Client: The target is the bacterial anaerobic class I fumarate hydratase.

Target sequence: MREQKLTTPVSKEILANLACGDEVLISGRIYTARDAAHKAMLKMAQEGEKLPFDPRGAIIYFAGPSPAPPGFPIGSCGPTTSSRMDPFTKTMFELGIAAQLGKGPRGKEVIQTLVDFGGVYLVALGGAGALLAEKVKKARLLAFPELGPEAVYELEVENFPAIVAIDSKGNNIFKN

Starting minibinder: MEIDLSGLTEEEMVDKAVALFERVSTDDNKFFFNMDRFLDFLYEEKKKKSPALSNEAMDRVARAVFRRLIEGYLEFQARQ

This is the structural model for those sequences.
């Protein structure tokens, strides 16, 4: 297992070098989005509106941060079950995202999308949400404040750990 | 299931945690699910039994446990 540093926005050349099972340490800006935020962004794209962030080379983290205690950028920030976002995934990669970050397995259509667009799927240390929050240095609400925890946040992270669960060649760490 | 990390070096904590996971985790098809739950368990045990252990030290231990478990899983998969 190799450890690689991943700085956002991520190029296709960097993604092509990631192999299933690699550990990555993510630094830079990443964006949170869950079910409701994905639906809103897809509607924006369908209507020709600009997304709340530049999707090209972006990492989308499937999380809804809890309210921050005083003096902290966010509270706990563990991922939600990634397969809930399977229906939105092709469109997000068409828009140019580099990777999705979550927990749990993905459907066959997601694997094919990653191969077709040269993207990867990353899994976080899911149960250590408070620990992952320590890697978040800043948080900024970008869009959909009415969605509360499901709003789109820009997170600035340093050495946020993840594993390459599905690489751009379609190798998949999950057996089912 | 219990584990006490008090009074150990970080390497000893990692060895103890990995050994416990390998003893109790029996379904390879649920490896990532079991590992996720096990990391939660480690943090809860730290809170209950080893509060003097710093969060930074616990983070290093948890990441080392994670790495060791993933490496073992991938080696096992390569032999199948």
């Amino acid at each position: 297992m190799r450890e690689q540093k991943l700085t956002t926005p991520v190029s296709k050349e960097i993604l092509a070098n990631l192999a299933c099972g690699d550990e990555v340490l993510i630094s830079g800006r990443i964006y949170t989005a869950r079910d409701a935020a994905h639906k809103a962004m897809l509607k924006m794209a369908q209507e020709g509106e600009k997304l709340p962030f530049d999707p090209r080379g972006a990492i989308i983290y499937f999380a809804g941060p809890s309210p921050a205690p005083p003096g902290f950028p966010i509270g706990s920030c563990g991922p939600t079950t990634s397969s809930r976002m399977d229906p939105f995934t092709k469109t997000m990669f068409e828009l140019g995202i580099a990777a999705q970050l979550g927990k749990g397995p993905r459907g066959k259509e997601v694997i094919q999308t990653l191969v077709d667009f040269g993207g990867v799927y990353l899994v976080a240390l899911g149960g250590a949400g408070a620990l992952l929050a320590e890697k978040v240095k800043k948080a900024r609400l970008l869009a959909f404040p009415e969605l509360g925890p499901e709003a789109v946040y820009e997170l600035e992270v340093e050495n946020f750990p993840a594993i390459v669960a599905i690489d751009s060649k379609g190798n998949n760490i999950f057996k089912n | 299931m219990e584990i006490d990390l008090s009074g150990l070096t970080e390497e000893e904590m990692v060895d103890k945690a990995v050994a416990l996971f390998e003893r109790v985790s029996t379904d390879d098809n649920k490896f990532f699910f079991n590992m996720d739950r096990f990391l939660d368990f480690l943090y809860e045990e730290k809170k209950k039994k080893s509060p003097a252990l710093s969060n930074e030290a616990m983070d290093r231990v948890a990441r080392a446990v994670f790495r060791r478990l993933i490496e073992g899983y991938l080696e096992f998969q390569a032999r199948q």

Consultant: All structures and binding outcomes here are computed predictions, not laboratory measurements.

Client: The first binder mutant is N29S/A62I. N29, in a loop, grazes target K175, and A62, on helix 3, grazes target L131. Should we consider it a downgrade from the starting design?

Consultant: No, it is predicted to be essentially a lateral move. S29 has no lasting contact, I62 only brushes target A128, and binder Y43 picks up target A130. The starting design remains the current lead.

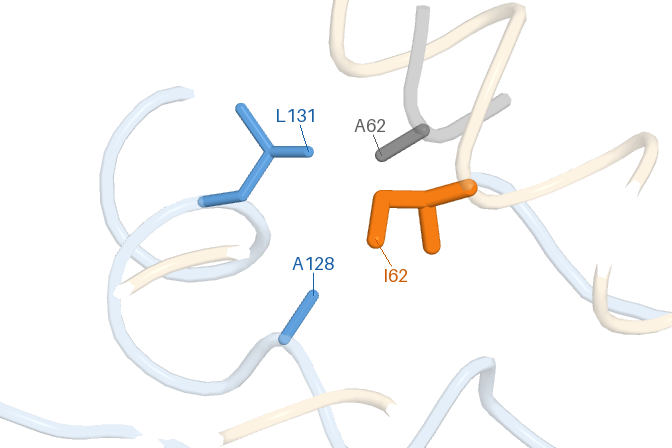
A62I beside target A128 and L131, with the old side chain in gray, the new one in orange and target residues in blue. These views use one predicted model apiece and draw its polar contacts as dashes; the text counts only contacts that most of the models share.

Client: On helix 3, I70 rests against target M1 and I163, while Q77 hydrogen-bonds to target K175. Is I70V/Q77D predicted to be a stronger binder?

Consultant: No, a weaker one. Its placement on the target is uncertain, so contacts can't explain the result. Both shorter side chains may fall short of their partners, but neither mutation can be singled out.

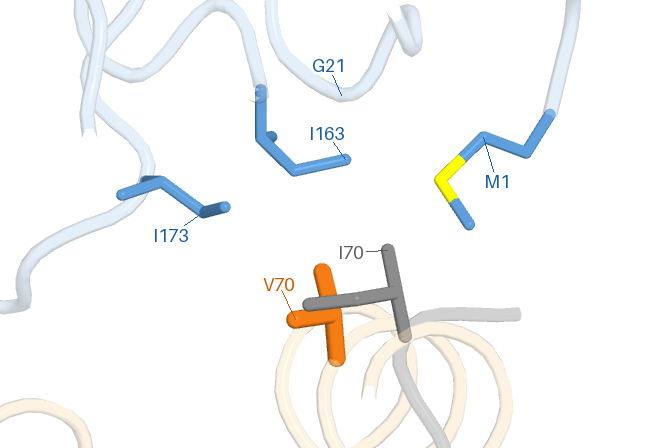
I70V with target M1, I163 and I173.

Client: D40, on helix 2, lies against target G127, and N55, on helix 3, just reaches target E134. How does D40N/N55K rank against the current lead?

Consultant: They look equivalent in the predictions, so neither mutation is kept. N40 stays against G127 and makes a backbone-to-backbone hydrogen bond with it, which needs no side-chain charge. K55 still only skims E134, forming no salt bridge despite their opposite charges.

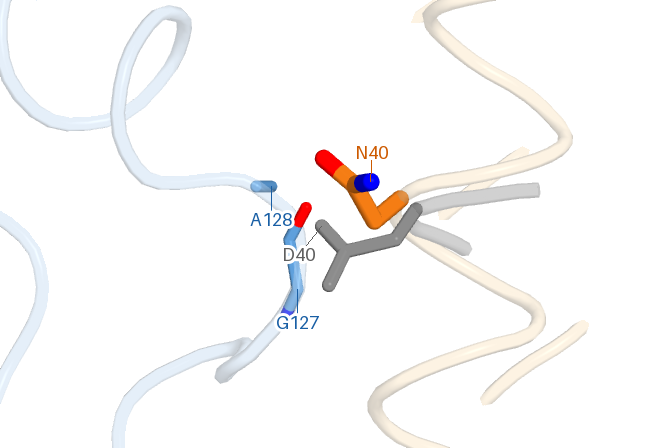
D40N with target G127 and A128.

Client: D36, on helix 2, hydrogen-bonds to the backbone of target loop residues G126 and G127. Does D36G improve complementarity at the interface?

Consultant: No, predicted binding is about unchanged. Glycine gives up those bonds and keeps only a faint touch on both residues. That suggests the bonds bring little net benefit in this design, perhaps because aspartate must shed water to make them.

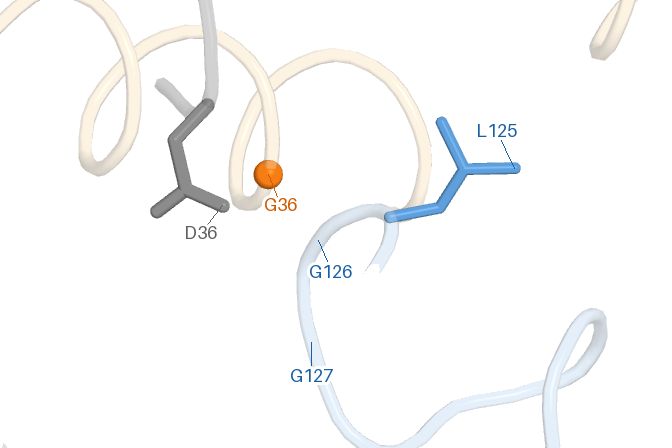
D36G with target L125, G126 and G127.

Client: Would D36L, replacing that same backbone-bonding aspartate with a hydrophobic residue, tighten or loosen the grip?

Consultant: Loosen it, by the prediction, and the mutant has no reliable placement. Since glycine is tolerated, lost hydrogen bonds alone are an unlikely cause. A branched, nonpolar side chain may crowd the loop or cover its polar backbone without offering a partner.

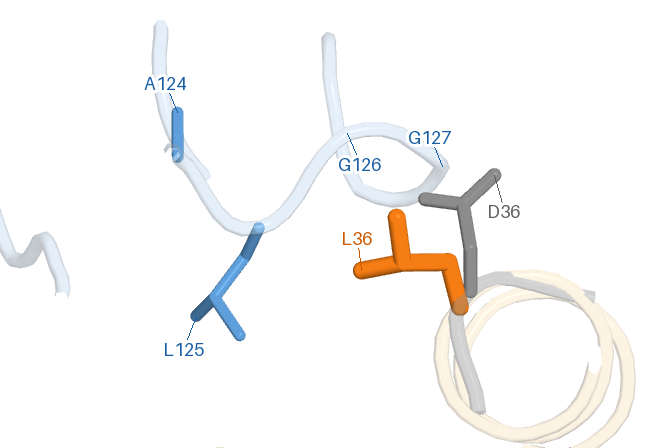
D36L, laid onto the earlier design's pose, with target A124, L125, G126 and G127.

Client: D36Q puts a longer, neutral, polar side chain in place of the aspartate at target G126 and G127. Is that a downgrade?

Consultant: No, it is modelled as a sideways step. Q36 touches target K103 and G126 and hydrogen-bonds to the backbone of target A124. A flexible polar residue seems able to find another partner here. The current lead keeps D36.

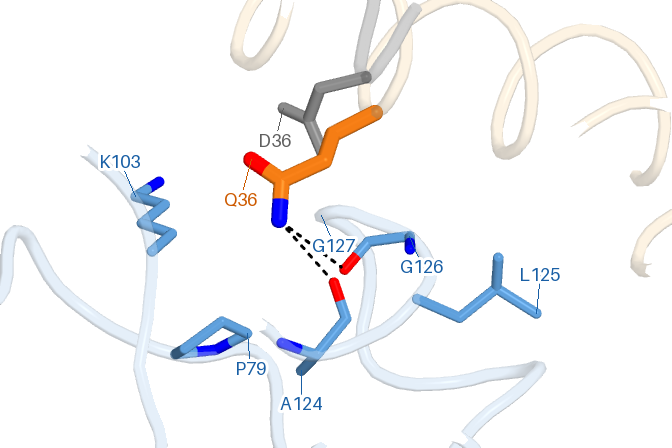
D36Q with target K103, A124 and G126.

Client: F32, on helix 2, sits against target I173 and F174, and A62 has its light contact with target L131. Is F32M/A62N a stronger binder?

Consultant: Yes, it is predicted to be stronger, and it becomes the current lead. M32 keeps both partners, while N62 lightly touches target G126 and L131. Binder Y43 gains target A130, and binder D36 loses its packing against G126. Flexible methionine may fit the hydrophobic patch more easily than a rigid ring, though either mutation could be responsible.

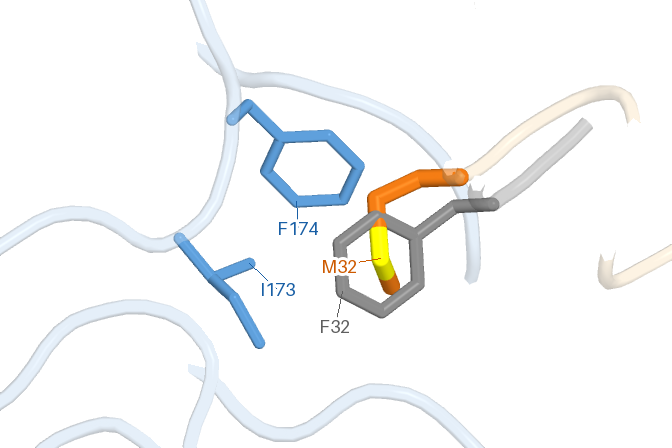
F32M with target I173 and F174.

Client: R67, on helix 3, leans on target M1 and forms a salt bridge with target E23. Which ranks higher, R67E or the current lead?

Consultant: The current lead is predicted to bind far more strongly. The mutant can't be placed with confidence, but the likely cause is charge: glutamate gives up the salt bridge and would face the target's acidic E23 and nearby E3.

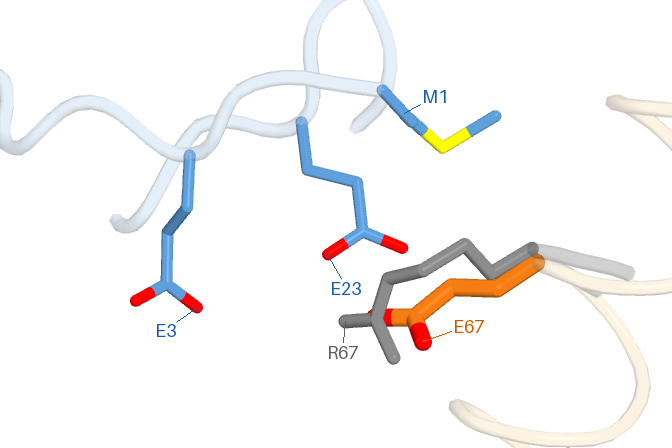
R67E with target M1, E3 and E23.

Client: F66, also on helix 3, presses against target L125 and I163. Does F66A improve the fit?

Consultant: Yes, predicted binding improves greatly, and F66A joins the current lead. A66 touches only L125, and binder I70 loses target I173. However, binder N62 now hydrogen-bonds to the backbone of target G126, and binder R63 reaches target P161. The ring may have been too bulky to let its neighbours settle, so even a hydrophobic residue touching hydrophobic partners can be the wrong size.

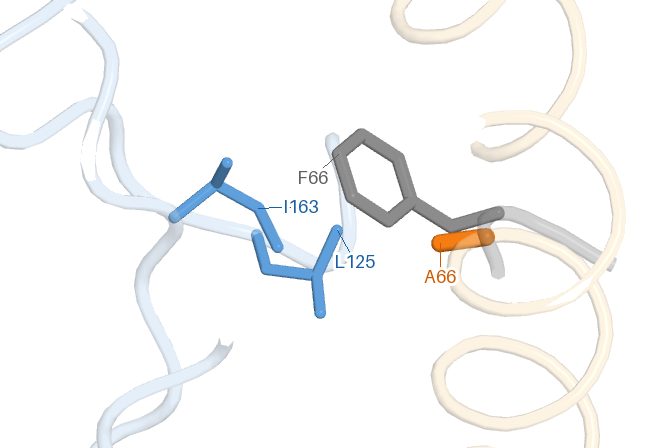
F66A with target L125 and I163.

Client: M35, on helix 2, makes only glancing contact with target L125. Would M35L tighten or loosen the hold?

Consultant: It is expected to tighten it, and the mutation is carried forward. L35 nestles against L125, as does binder L39. Binder D36 gains a backbone hydrogen bond at target G126, and binder D40 gains contact there, while N62 loses its bond and A66 loses L125. Branched leucine probably fits better here, shifting the target loop's contacts toward helix 2.

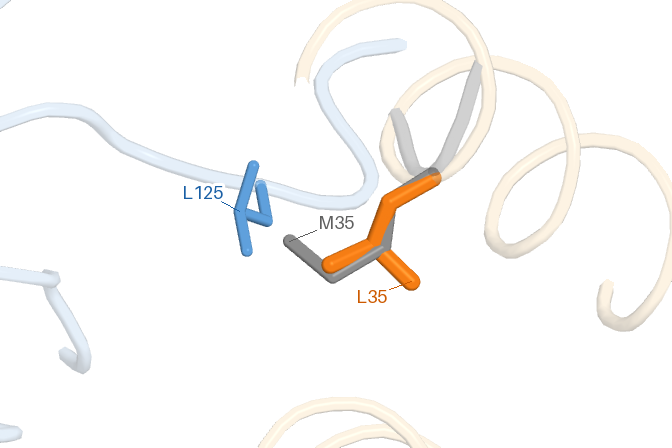
M35L with target L125.

Client: D59, on helix 3, forms a salt bridge with target K135. Should D59E count as a downgrade?

Consultant: No, it comes out about level in the predictions, and D59 stays. E59 makes the same salt bridge, presumably because the flexible lysine can accommodate an acid of either length.

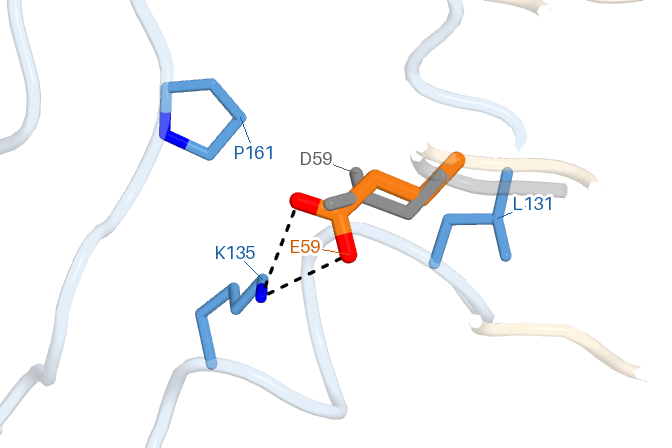
D59E with target L131, K135 and P161.

Client: In the current lead, N55 lies against target L131 and E134 and hydrogen-bonds to E134. Is N55A a stronger binder?

Consultant: No, it is computed to be weaker. A55 still touches E134 but loses the hydrogen bond and L131, and binder R63 loses target L25. Asparagine's reach and polar amide both seem useful against this target helix.

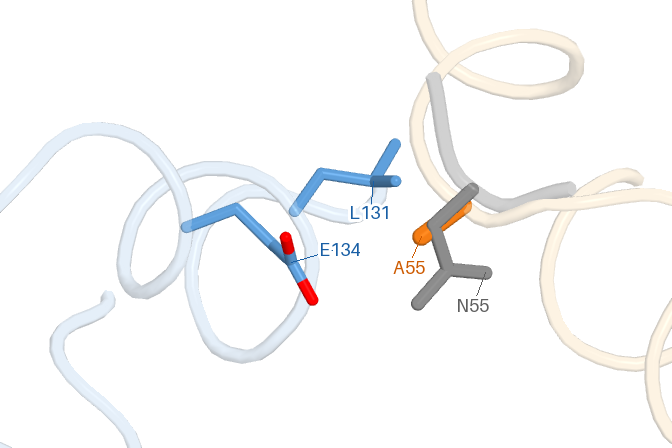
N55A with target L131 and E134.

Client: K30, in a binder loop, has no stable contact, while D36 touches target L125 and bonds to the backbone of G126 and G127. Where does K30D/D36Y rank against the current lead?

Consultant: Far below it in predicted binding. D30 also stays clear of the target. Y36 trades the backbone bonds for contact with target P79 and K103, while binder L35 loses L125 and binder D40 loses G126. The large ring probably unseats helix 2 from the loop, though K30D may contribute.

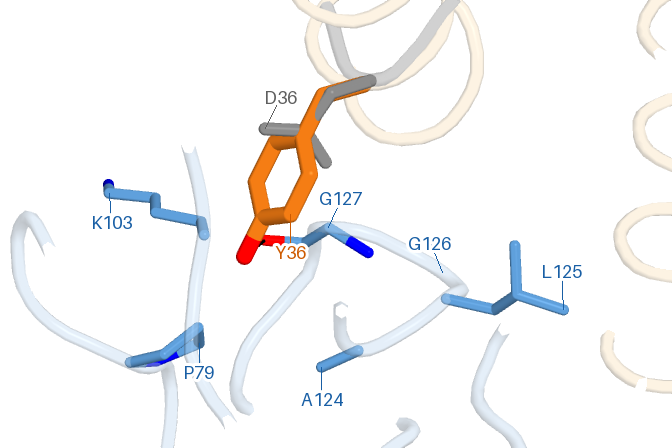
D36Y with target P79, K103, L125, G126 and G127.

Client: L39, on helix 2, rests on target L125, and S50 is a loop residue with no lasting target contact. Does L39G/S50L improve complementarity?

Consultant: No, modelled binding worsens sharply. G39 only skims target G126 and G127, and L50 finds no partner. Binder L35 loses L125, and binder D36 and D40 lose their respective bond and packing at G126. Glycine probably leaves a gap and may weaken the helix, although its effect isn't separated from S50L.

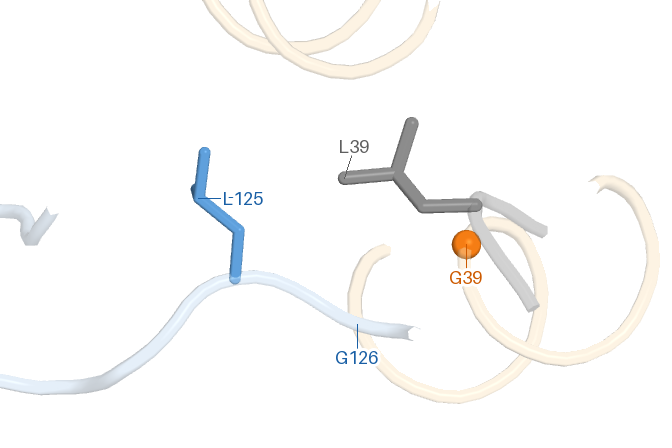
L39G with target L125 and G126.

Client: L39H/I70Y changes that leucine on target L125 together with the isoleucine on target M1 and I163. Would the grip tighten or loosen?

Consultant: It is predicted to loosen a great deal, with no trustworthy arrangement to read contacts from. Histidine may be too polar for L125, tyrosine may be too large for its site, or both.

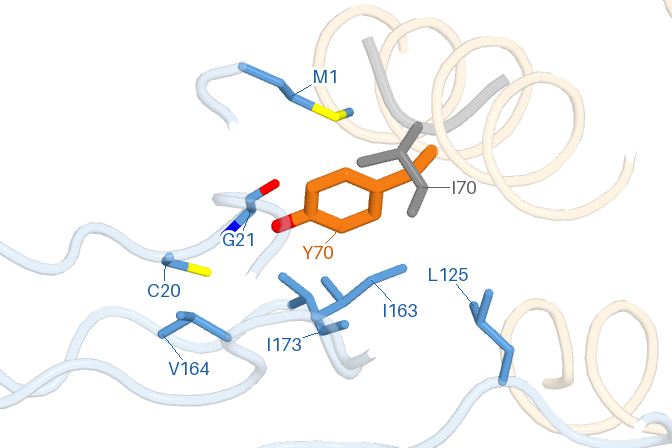
I70Y with target M1, L125, I163 and I173.

Client: N29 brushes target K175 and N176, and L39 sits on target L125. Is N29D/L39T a downgrade?

Consultant: Yes, a large predicted downgrade. D29 gains a salt bridge with K175, and T39 hydrogen-bonds to the backbone of target G126. But neither T39 nor binder L35 holds L125, and binder D40 loses target A128. The new polar contacts apparently can't make up for those losses, though the two mutations aren't isolated.

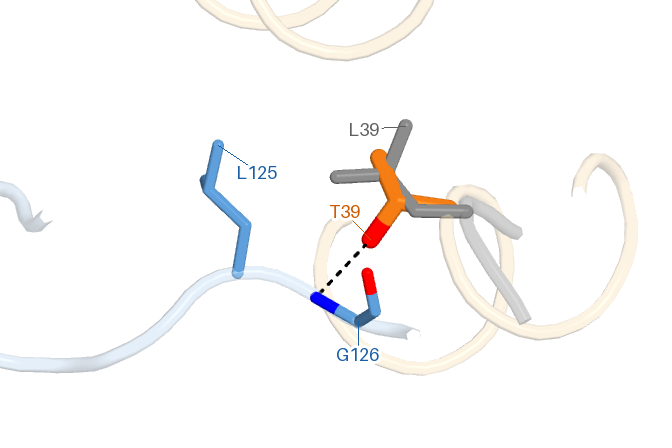
L39T with target L125 and G126.

Client: D40 touches target G126 and A128 and hydrogen-bonds to the backbone of G127 and A128. L74, on helix 3, grazes target C20, G21 and I173. Is D40L/L74W a stronger binder?

Consultant: No, it is predicted to be much weaker, and its position on the target is unresolved. Leucine's side chain can't hydrogen-bond to the loop, and tryptophan may crowd its neighbours. Either could account for the drop.

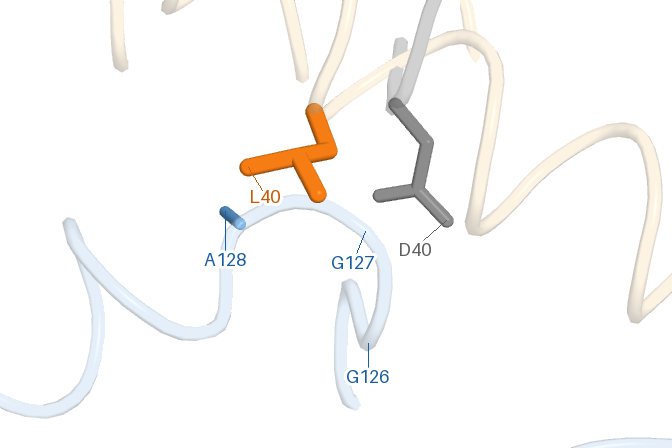
D40L with target G126, G127 and A128.

Client: D59Y replaces the aspartate paired with target K135. Which is expected to bind more strongly, this mutant or the current lead?

Consultant: The current lead, by a wide margin. Y59 loses the salt bridge and spreads over target G127, A128, L131 and P161, while binder E56 takes up K135. Yet binder L35 loses target L125, and binder D40 loses its contact with target G126 and its bond to A128. The ring seems to gain its contacts at the expense of helix 2.

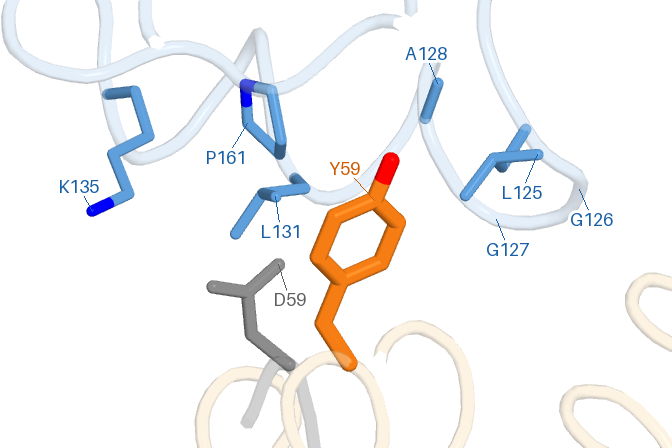
D59Y with target G127, A128, L131, K135 and P161.

Client: Which design is best overall?

Consultant: The one carrying F32M/M35L/A62N/F66A. It is predicted to bind far better than the start, and its interface is modelled with confidence.

Its sequence: MEIDLSGLTEEEMVDKAVALFERVSTDDNKFMFNLDRFLDFLYEEKKKKSPALSNEAMDRVNRAVARRLIEGYLEFQARQ

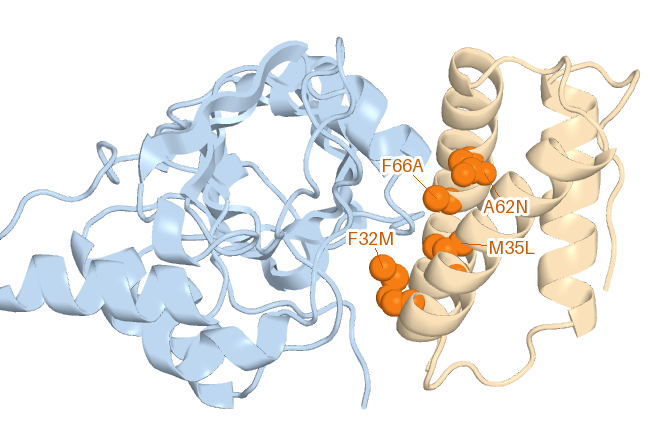
The whole final complex, with the target in pale blue, the binder in pale orange and side chains that differ from the start as orange spheres.

Client: What does this target want from a binder?

Consultant: The predictions favor medium-sized hydrophobic side chains around target L125, supplied by binder M32, L35 and L39, with M32 also covering target I173 and F174. Leucine at 35 and a small alanine at 66 each help as single mutations. Binder D36 and D40 hydrogen-bond to the target backbone from G126 to A128, although the starting design tolerates glycine or glutamine at 36 and asparagine at 40.

Along helix 3, they favor matched polar partners: binder N55 for target E134, an acid at 59 for target K135, and R63 and R67 for target E3 and E23. Binder I70 covers target M1 and I163, and on helix 2, Y43 covers target A130 and L131.

They argue against an acid at 67, alanine at 55, leucine at 36 and the aromatic rings tried at 59 and 66. Paired mutations also suggest avoiding tyrosine at 36, leucine at 40, small or polar residues at 39 and a change of size at 70. Above all, they disfavor new contacts that come at the cost of helix 2's fit against the target's L125 loop.